# Mutating a minibinder against a ribonuclease III family protein

The target was a ribonuclease III family protein from Methanomicrobiales.

Target sequence: MYGGGPESRLLRIGGAQPRTITLEGADYLAGEYPGGRRVNEPLDVNTARGIGAGELGRLEEILGYTFQDRDLLQRALTRRARAQEEDSPDSGRHMDALATLGDAVIDTAVLESLYTAGVFDKGEISVAKMNLVNMSSLRGLAESAGLVDYVLWGKGEAHQHVWTSGRVLAECMEALCGAVYLDGGMDAVKKVLKKLSFLV

Starting binder: MIEKRIEELVEEIEKRLKELEEKGVLNNFQVETAKIQVKVFSKLGKDVSEETKRKRLKKLEEMVEALKELEKQ

Backbone model:
Amino acid sequence: MYGGGPESRLLRIGGAQPRTITLEGADYLAGEYPGGRRVNEPLDVNTARGIGAGELGRLEEILGYTFQDRDLLQRALTRRARAQEEDSPDSGRHMDALATLGDAVIDTAVLESLYTAGVFDKGEISVAKMNLVNMSSLRGLAESAGLVDYVLWGKGEAHQHVWTSGRVLAECMEALCGAVYLDGGMDAVKKVLKKLSFLV
Amino acid sequence: MIEKRIEELVEEIEKRLKELEEKGVLNNFQVETAKIQVKVFSKLGKDVSEETKRKRLKKLEEMVEALKELEKQ
Repeated sequence: MYGGGPESRLLRIGGAQPRTITLEGADYLAGEYPGGRRVNEPLDVNTARGIGAGELGRLEEILGYTFQDRDLLQRALTRRARAQEEDSPDSGRHMDALATLGDAVIDTAVLESLYTAGVFDKGEISVAKMNLVNMSSLRGLAESAGLVDYVLWGKGEAHQHVWTSGRVLAECMEALCGAVYLDGGMDAVKKVLKKLSFLV
Repeated sequence: MIEKRIEELVEEIEKRLKELEEKGVLNNFQVETAKIQVKVFSKLGKDVSEETKRKRLKKLEEMVEALKELEKQ
């Protein structure tokens, strides 16, 4: 099993307390997936629902980048299946669109690196990019960042350990890069990719 | 002269990658991605301009410095 049990992290509610202790002045969520979880969540229900500020800070240290808008980071870390358990199906508060954006963003960063290194032939630059950006290389990034431990998995996904899929890990990494791009632009993306030893 | 320096950097990078992988600092996917970059940045055909050789040398130097930084962690 990779990383800790993400469902235990995401669903951890204080002991036998019916509403359990919250972080600051609001009733803390109790139990796993009560129908009123969104209703009982503290002030940060829109951004930090499943991941604490300390855990986000550790991920930011690993990435070498501190988000200005941590809601973007939360969205990038939220599987659609997880969002559907806690929000309406149309919430958009999950990684899917960010992964599509991140795919293009990573390609752009790699192509720029190749172009500035004098790779000017269309066929050559295309082949080099394909060799550098693929499921295996993106999985390597996700694993090096320990990303499995920070993603908010759906219950079914956690039961099935979907994080063992390289395709799923690559998608998570893409979503993270998409969020970095929206928050800090291409310079931030390059900084993260260099910190993770993906790009020079 | 640049060609010899590039060859020296390639050898150094490959040695450092192997050591970092053995220590578990880099996983095998990261090492393979780095090796692909080395192949691209060390390609020196007869059509490669001197300016391009200098750009590729700089990329390889940056790779060495990045690997040294990882070794400190």

All structures and outcomes here were predicted by computer, and none was tested experimentally.

## Round 1: K55H

The binder's Lys55, in helix 3, only grazed target Thr116 and Ala117. When K55H modified the binder, its predicted affinity fell. Histidine hydrogen-bonded to the backbone of target Thr116 and rested against Ala117, gains that did not explain the decline. The starting design remained the parent sequence.

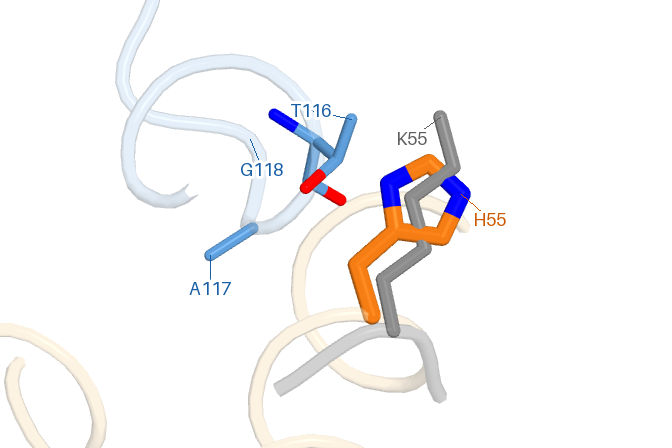
K55H beside target Thr116, Ala117 and Gly118, with the old side chain gray, the new one orange and target residues blue. Throughout, dashed lines are the polar contacts of just the one model drawn; the text goes by what most predictions agree on, which may be fewer bonds.

## Round 2: L26K, Q30E and E62R

Binder Leu26 (loop) and Glu62 (helix 3) brushed target Ser197 and Val200, respectively. Binder Gln30 (helix 2) hydrogen-bonded to target Ser144 and the Leu196 backbone. The computed call for L26K, Q30E and E62R was that binding went sharply down, and they were dropped. The variant could not be placed reliably on the target. Glutamate cannot donate hydrogen bonds as glutamine does, which may have contributed.

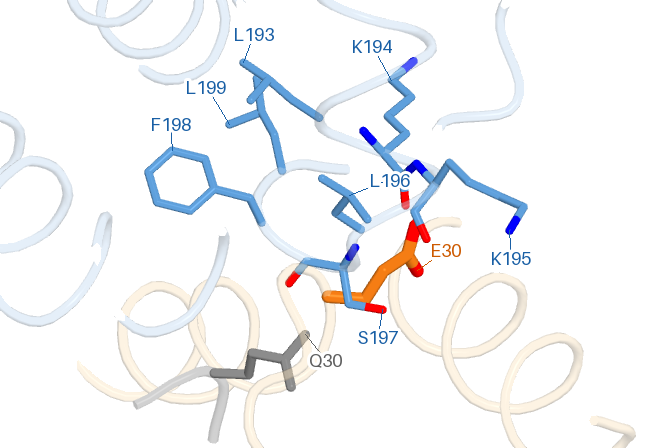
Q30E laid onto the earlier design's pose, near target Leu196, Ser197 and Phe198.

## Round 3: V40I

Binder Val40, in helix 2, scarcely reached target Leu114, Val119 and Ala128. V40I was a predicted improvement and entered the parent sequence. Isoleucine nestled against target Leu114, Ala128 and Leu132, so its extra carbon probably filled this hydrophobic patch more completely.

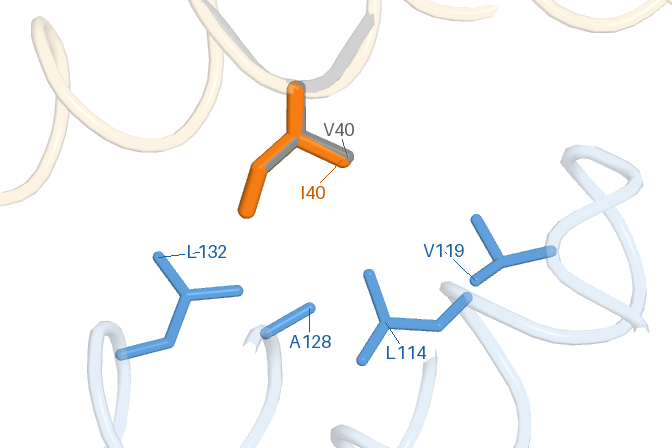
V40I among target Leu114, Val119, Ala128 and Leu132, with the old binder laid onto the new pose.

## Round 4: T33H

Binder Thr33, in helix 2, lay against target Ser137 and Phe198. After T33H, the binder was predicted to hold on more tightly than the parent sequence, and the mutation was kept. Histidine met target Leu132 and Phe198 and hydrogen-bonded to the latter's backbone, suggesting the value of a ring that both packs and bonds. Nearby, binder Asn27 switched its hydrogen bond from target Gly140 to Ser144, and binder Phe29 traded target Ser136 and Arg139 for Ser137 and Leu141.

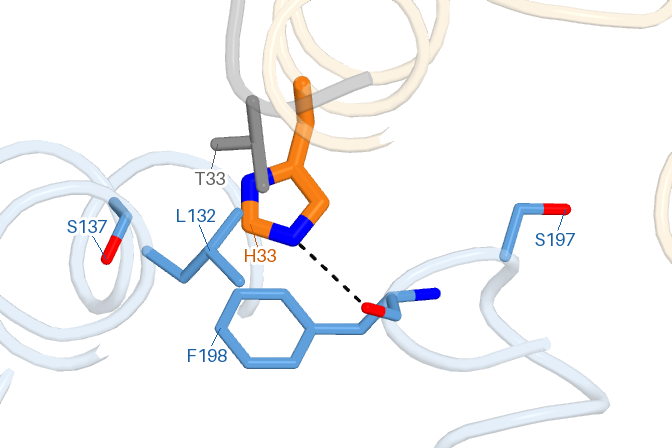
T33H beside target Leu132, Ser137 and Phe198.

## Round 5: K55H

Binder Lys55 now leaned on target Ala117, Gly118 and Phe120. In predicted standing, K55H roughly matched the parent sequence and was not kept. Histidine retained the same partners. As comparison with round 1 suggested, a mutation's effect can depend on its surroundings.

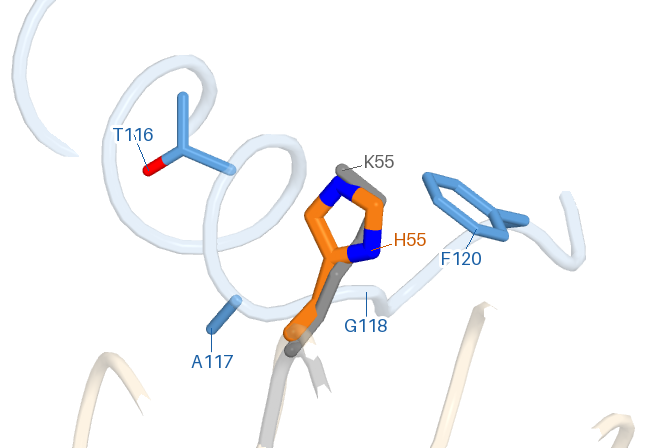
K55H beside target Ala117, Gly118 and Phe120.

## Round 6: H33Y, I40V and K59M

Binder His33 and Ile40 shared target Leu132, while binder Lys59 (helix 3) hydrogen-bonded to target Thr116 and touched Ala117 and Val200. With H33Y, I40V and K59M, the binder was expected to bind less avidly than the parent sequence, which stayed. Tyrosine bonded to the backbones of target Leu132 and Phe198, but valine reached only Ala128, and methionine lost the Thr116 bond. Binder Gln30 also let go of target Leu196 and Ser197. These losses may have outweighed any gain.

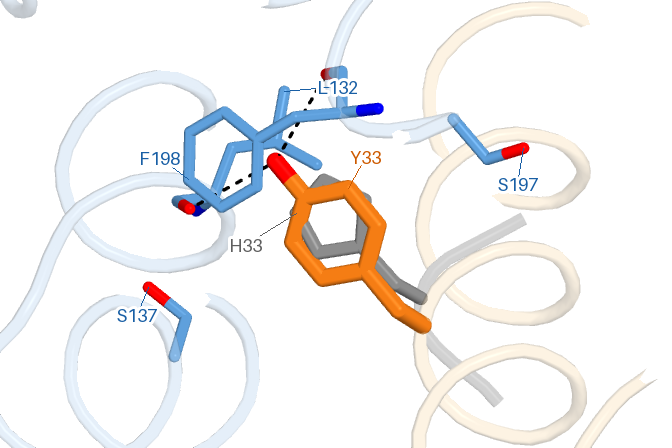
H33Y beside target Leu132, Ser137 and Phe198.

## Round 7: E50L

Binder Glu50, in helix 3, had no lasting target contact. When E50L altered the binder, its computed affinity held steady, and the mutation was set aside. Leucine found no partner either, which probably explained the indifference.

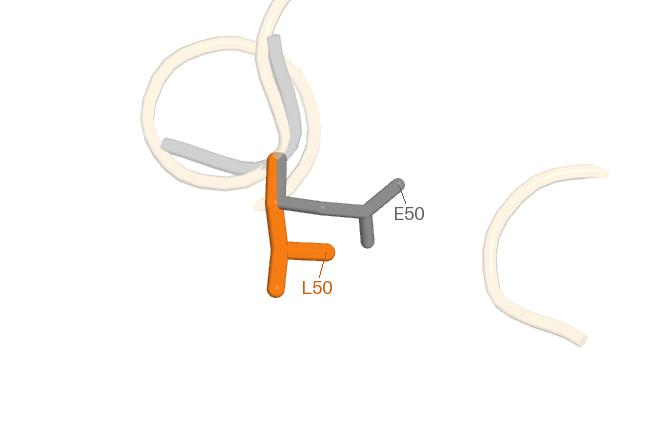
E50L, with no target residue near enough to draw.

## Round 8: R56Y

Binder Arg56, in helix 3, hydrogen-bonded to the backbones of target Ala117 and Gly118. The call for R56Y was a steep drop in predicted binding, so arginine stayed. Tyrosine touched target Ala117 without those bonds, and binder Asn27 and Phe29 lost the contacts gained in round 4. Arginine probably suited this spot because the end of a target helix exposes carbonyl oxygens to a positively charged donor.

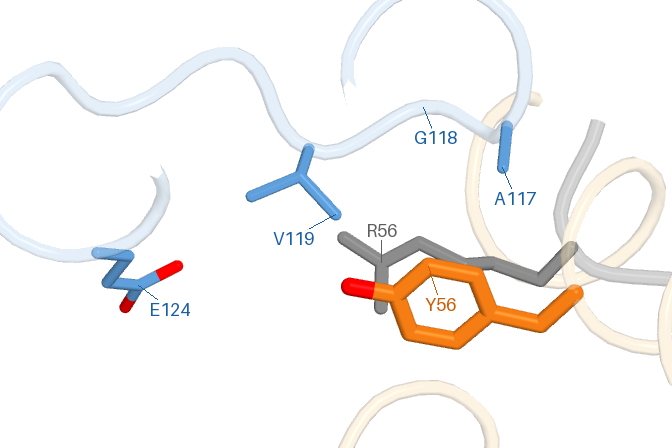
R56Y beside target Ala117, Gly118 and Glu124.

## Round 9: Q30Y, I36Y and E51M

Binder Gln30 bonded to the target's Leu196 backbone and touched Ser197. Binder Ile36 (helix 2) met target Leu132, while binder Glu51 (helix 3) had no stable partner. Q30Y, I36Y and E51M were modelled as a severe impairment and discarded. The tyrosines added hydrogen bonds to target Ser144 and Asn131, but binder Asn27 lost Ser144, and binder Lys55 lost target Gly118 and Phe120. The bulky rings may have shifted how the binder sat.

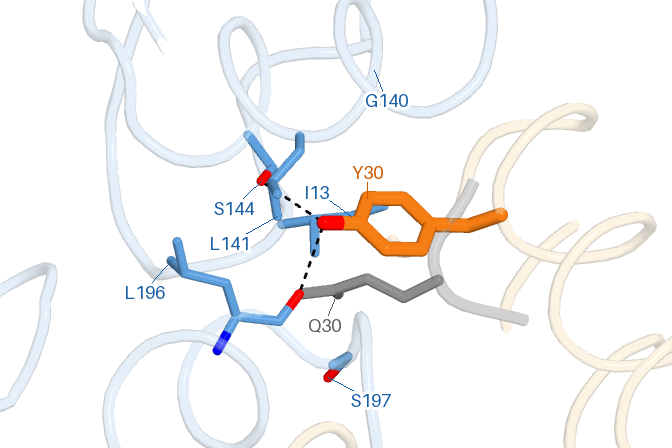
Q30Y beside target Ser144, Leu196 and Ser197.

## Round 10: K43N

Binder Lys43, in a loop, no longer formed its original salt bridge with target Glu124. After K43N, the modelled binder held on about as tightly as the parent sequence, which was retained. Asparagine made no persistent contact, and a new salt bridge from binder Arg56 to target Glu124 brought no evident benefit.

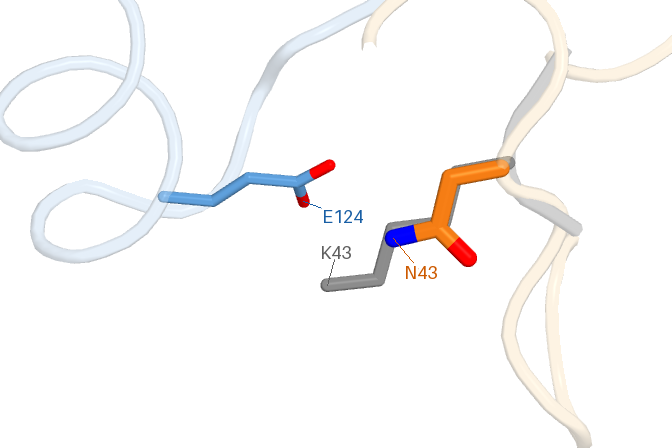
K43N near target Glu124.

## Round 11: N27Q

Binder Asn27, in a loop, hydrogen-bonded to target Ser144. N27Q underperformed the parent sequence in predicted binding and was dropped. Glutamine lost the bond, and binder Phe29 slipped off target Ser137, Leu141 and Phe198. The same amide, one carbon farther out, apparently no longer fitted.

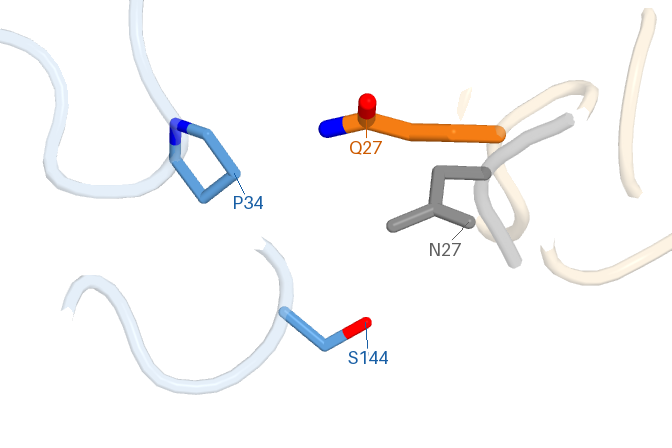
N27Q near target Pro34 and Ser144.

## Round 12: Q37P, F41L and L70M

Binder Gln37 and Phe41 (helix 2) rested on target Leu132 and Ala117, respectively, and binder Leu70 (helix 3) skimmed target Ser197. With Q37P, F41L and L70M, the binder was expected to bind far less avidly, so none was kept. Proline touched target Val200, while leucine and methionine kept their predecessors' partners. Binder His33 moved its backbone bond from target Phe198 to Leu132, which binder Ile40 no longer reached. Proline, lacking a backbone NH, may have distorted helix 2.

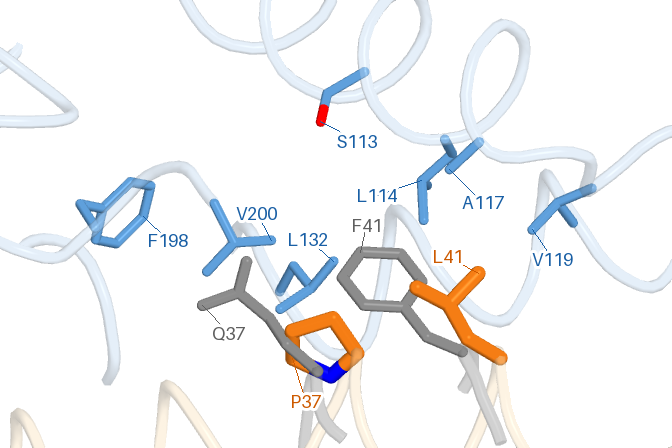
F41L and Q37P near target Ala117, Leu132 and Val200.

## Round 13: F29S, H33Y and K59Y

Binder Phe29 (helix 2) covered target Ser137, Gly140, Leu141 and Phe198, while binder His33 and Lys59 bonded to target Phe198 and Thr116. When F29S, H33Y and K59Y modified the binder, predicted affinity fell, and the parent sequence stood. Serine merely grazed target Gly140. Binder Tyr33 bonded as in round 6, but Tyr59 made no hydrogen bond, and Asn27 and Gln30 lost theirs. Lost packing and bonding plausibly both contributed.

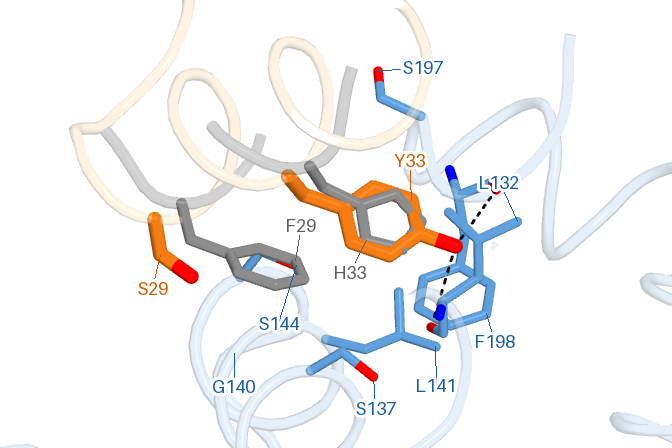
H33Y and F29S near target Leu132, Gly140 and Phe198.

## Round 14: N27H, F29S and M63V

Binder Asn27 bonded to target Ser144, binder Phe29 covered the neighboring patch, and binder Met63 (helix 3) touched target Val200. The computed call for N27H, F29S and M63V was much weaker binding, and they were discarded. Histidine met target Ser144 without bonding, serine hardly reached Gly140, and valine still touched Val200. Weakening neighboring anchors together was probably costly.

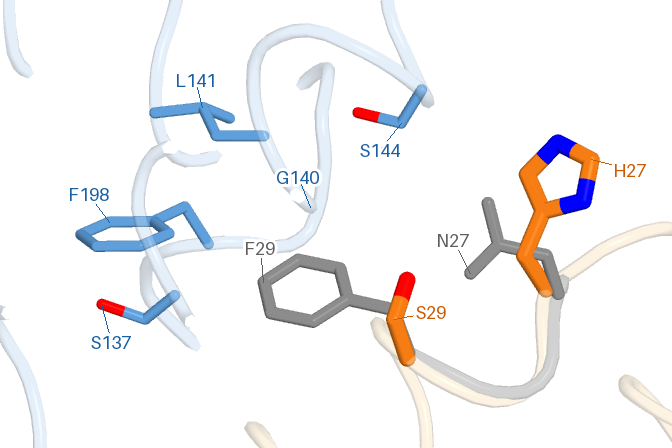
F29S and N27H near target Gly140, Leu141 and Ser144.

## Round 15: K43N, K55L and L70K

Binder Lys43 lacked a steady partner, binder Lys55 lay across target Ala117, Gly118 and Phe120, and binder Leu70 brushed target Ser197. K43N, K55L and L70K were a predicted improvement and were adopted. Asparagine grazed target Glu124, leucine kept the existing packing, and lysine hydrogen-bonded to the backbone of target Lys195. That bond or leucine's match to a nonpolar surface may have helped, but neither was isolated, and K43N alone had made little difference.

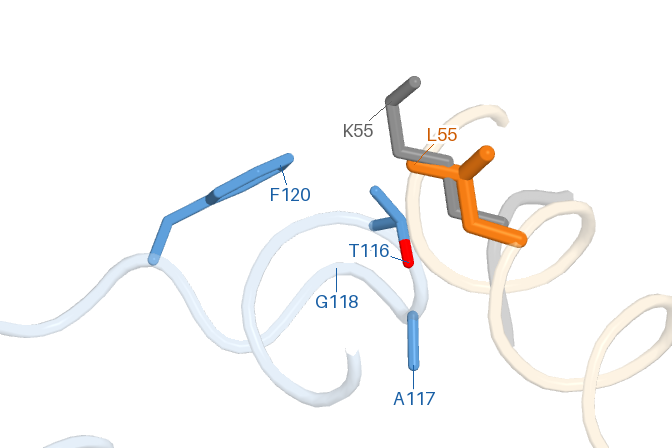
K55L beside target Ala117, Gly118 and Phe120.

## The final design and what the target favored

The best design carried T33H, V40I, K43N, K55L and L70K, and was predicted to bind far better than the starting binder.

Final binder: MIEKRIEELVEEIEKRLKELEEKGVLNNFQVEHAKIQVKIFSNLGKDVSEETKRLRLKKLEEMVEALKEKEKQ

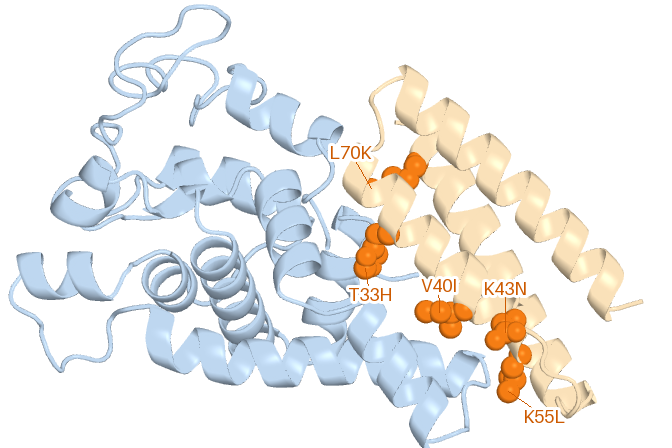
The final complex, with the target pale blue, the binder pale orange and mutated side chains as orange spheres.

Along binder helix 2, the predictions favored close packing: an aromatic Phe29 against target Leu141 and Phe198, a hydrogen-bonding His33 ring at target Phe198, and a hydrophobic Ile40 among target Leu114, Ala128 and Leu132. Binder Ile36, Gln37, Phe41, Leu55 and Met63 completed the packed surface.

They also favored well-placed polar groups: the binder's short Asn27 amide at target Ser144, its Gln30 at the target's Leu196 backbone, and especially its Arg56 at the backbones of target Ala117 and Gly118. Binder Lys59 and Lys70 supplied further bonds, although, like Phe29 and Gln30, these positions were only varied in combination.

The predictions argued against lengthening binder residue 27 or putting tyrosine at 56. Less certainly, they disfavored shrinking residue 29, glutamate at 30, tyrosines at 30, 33 and 36, and proline within helix 2.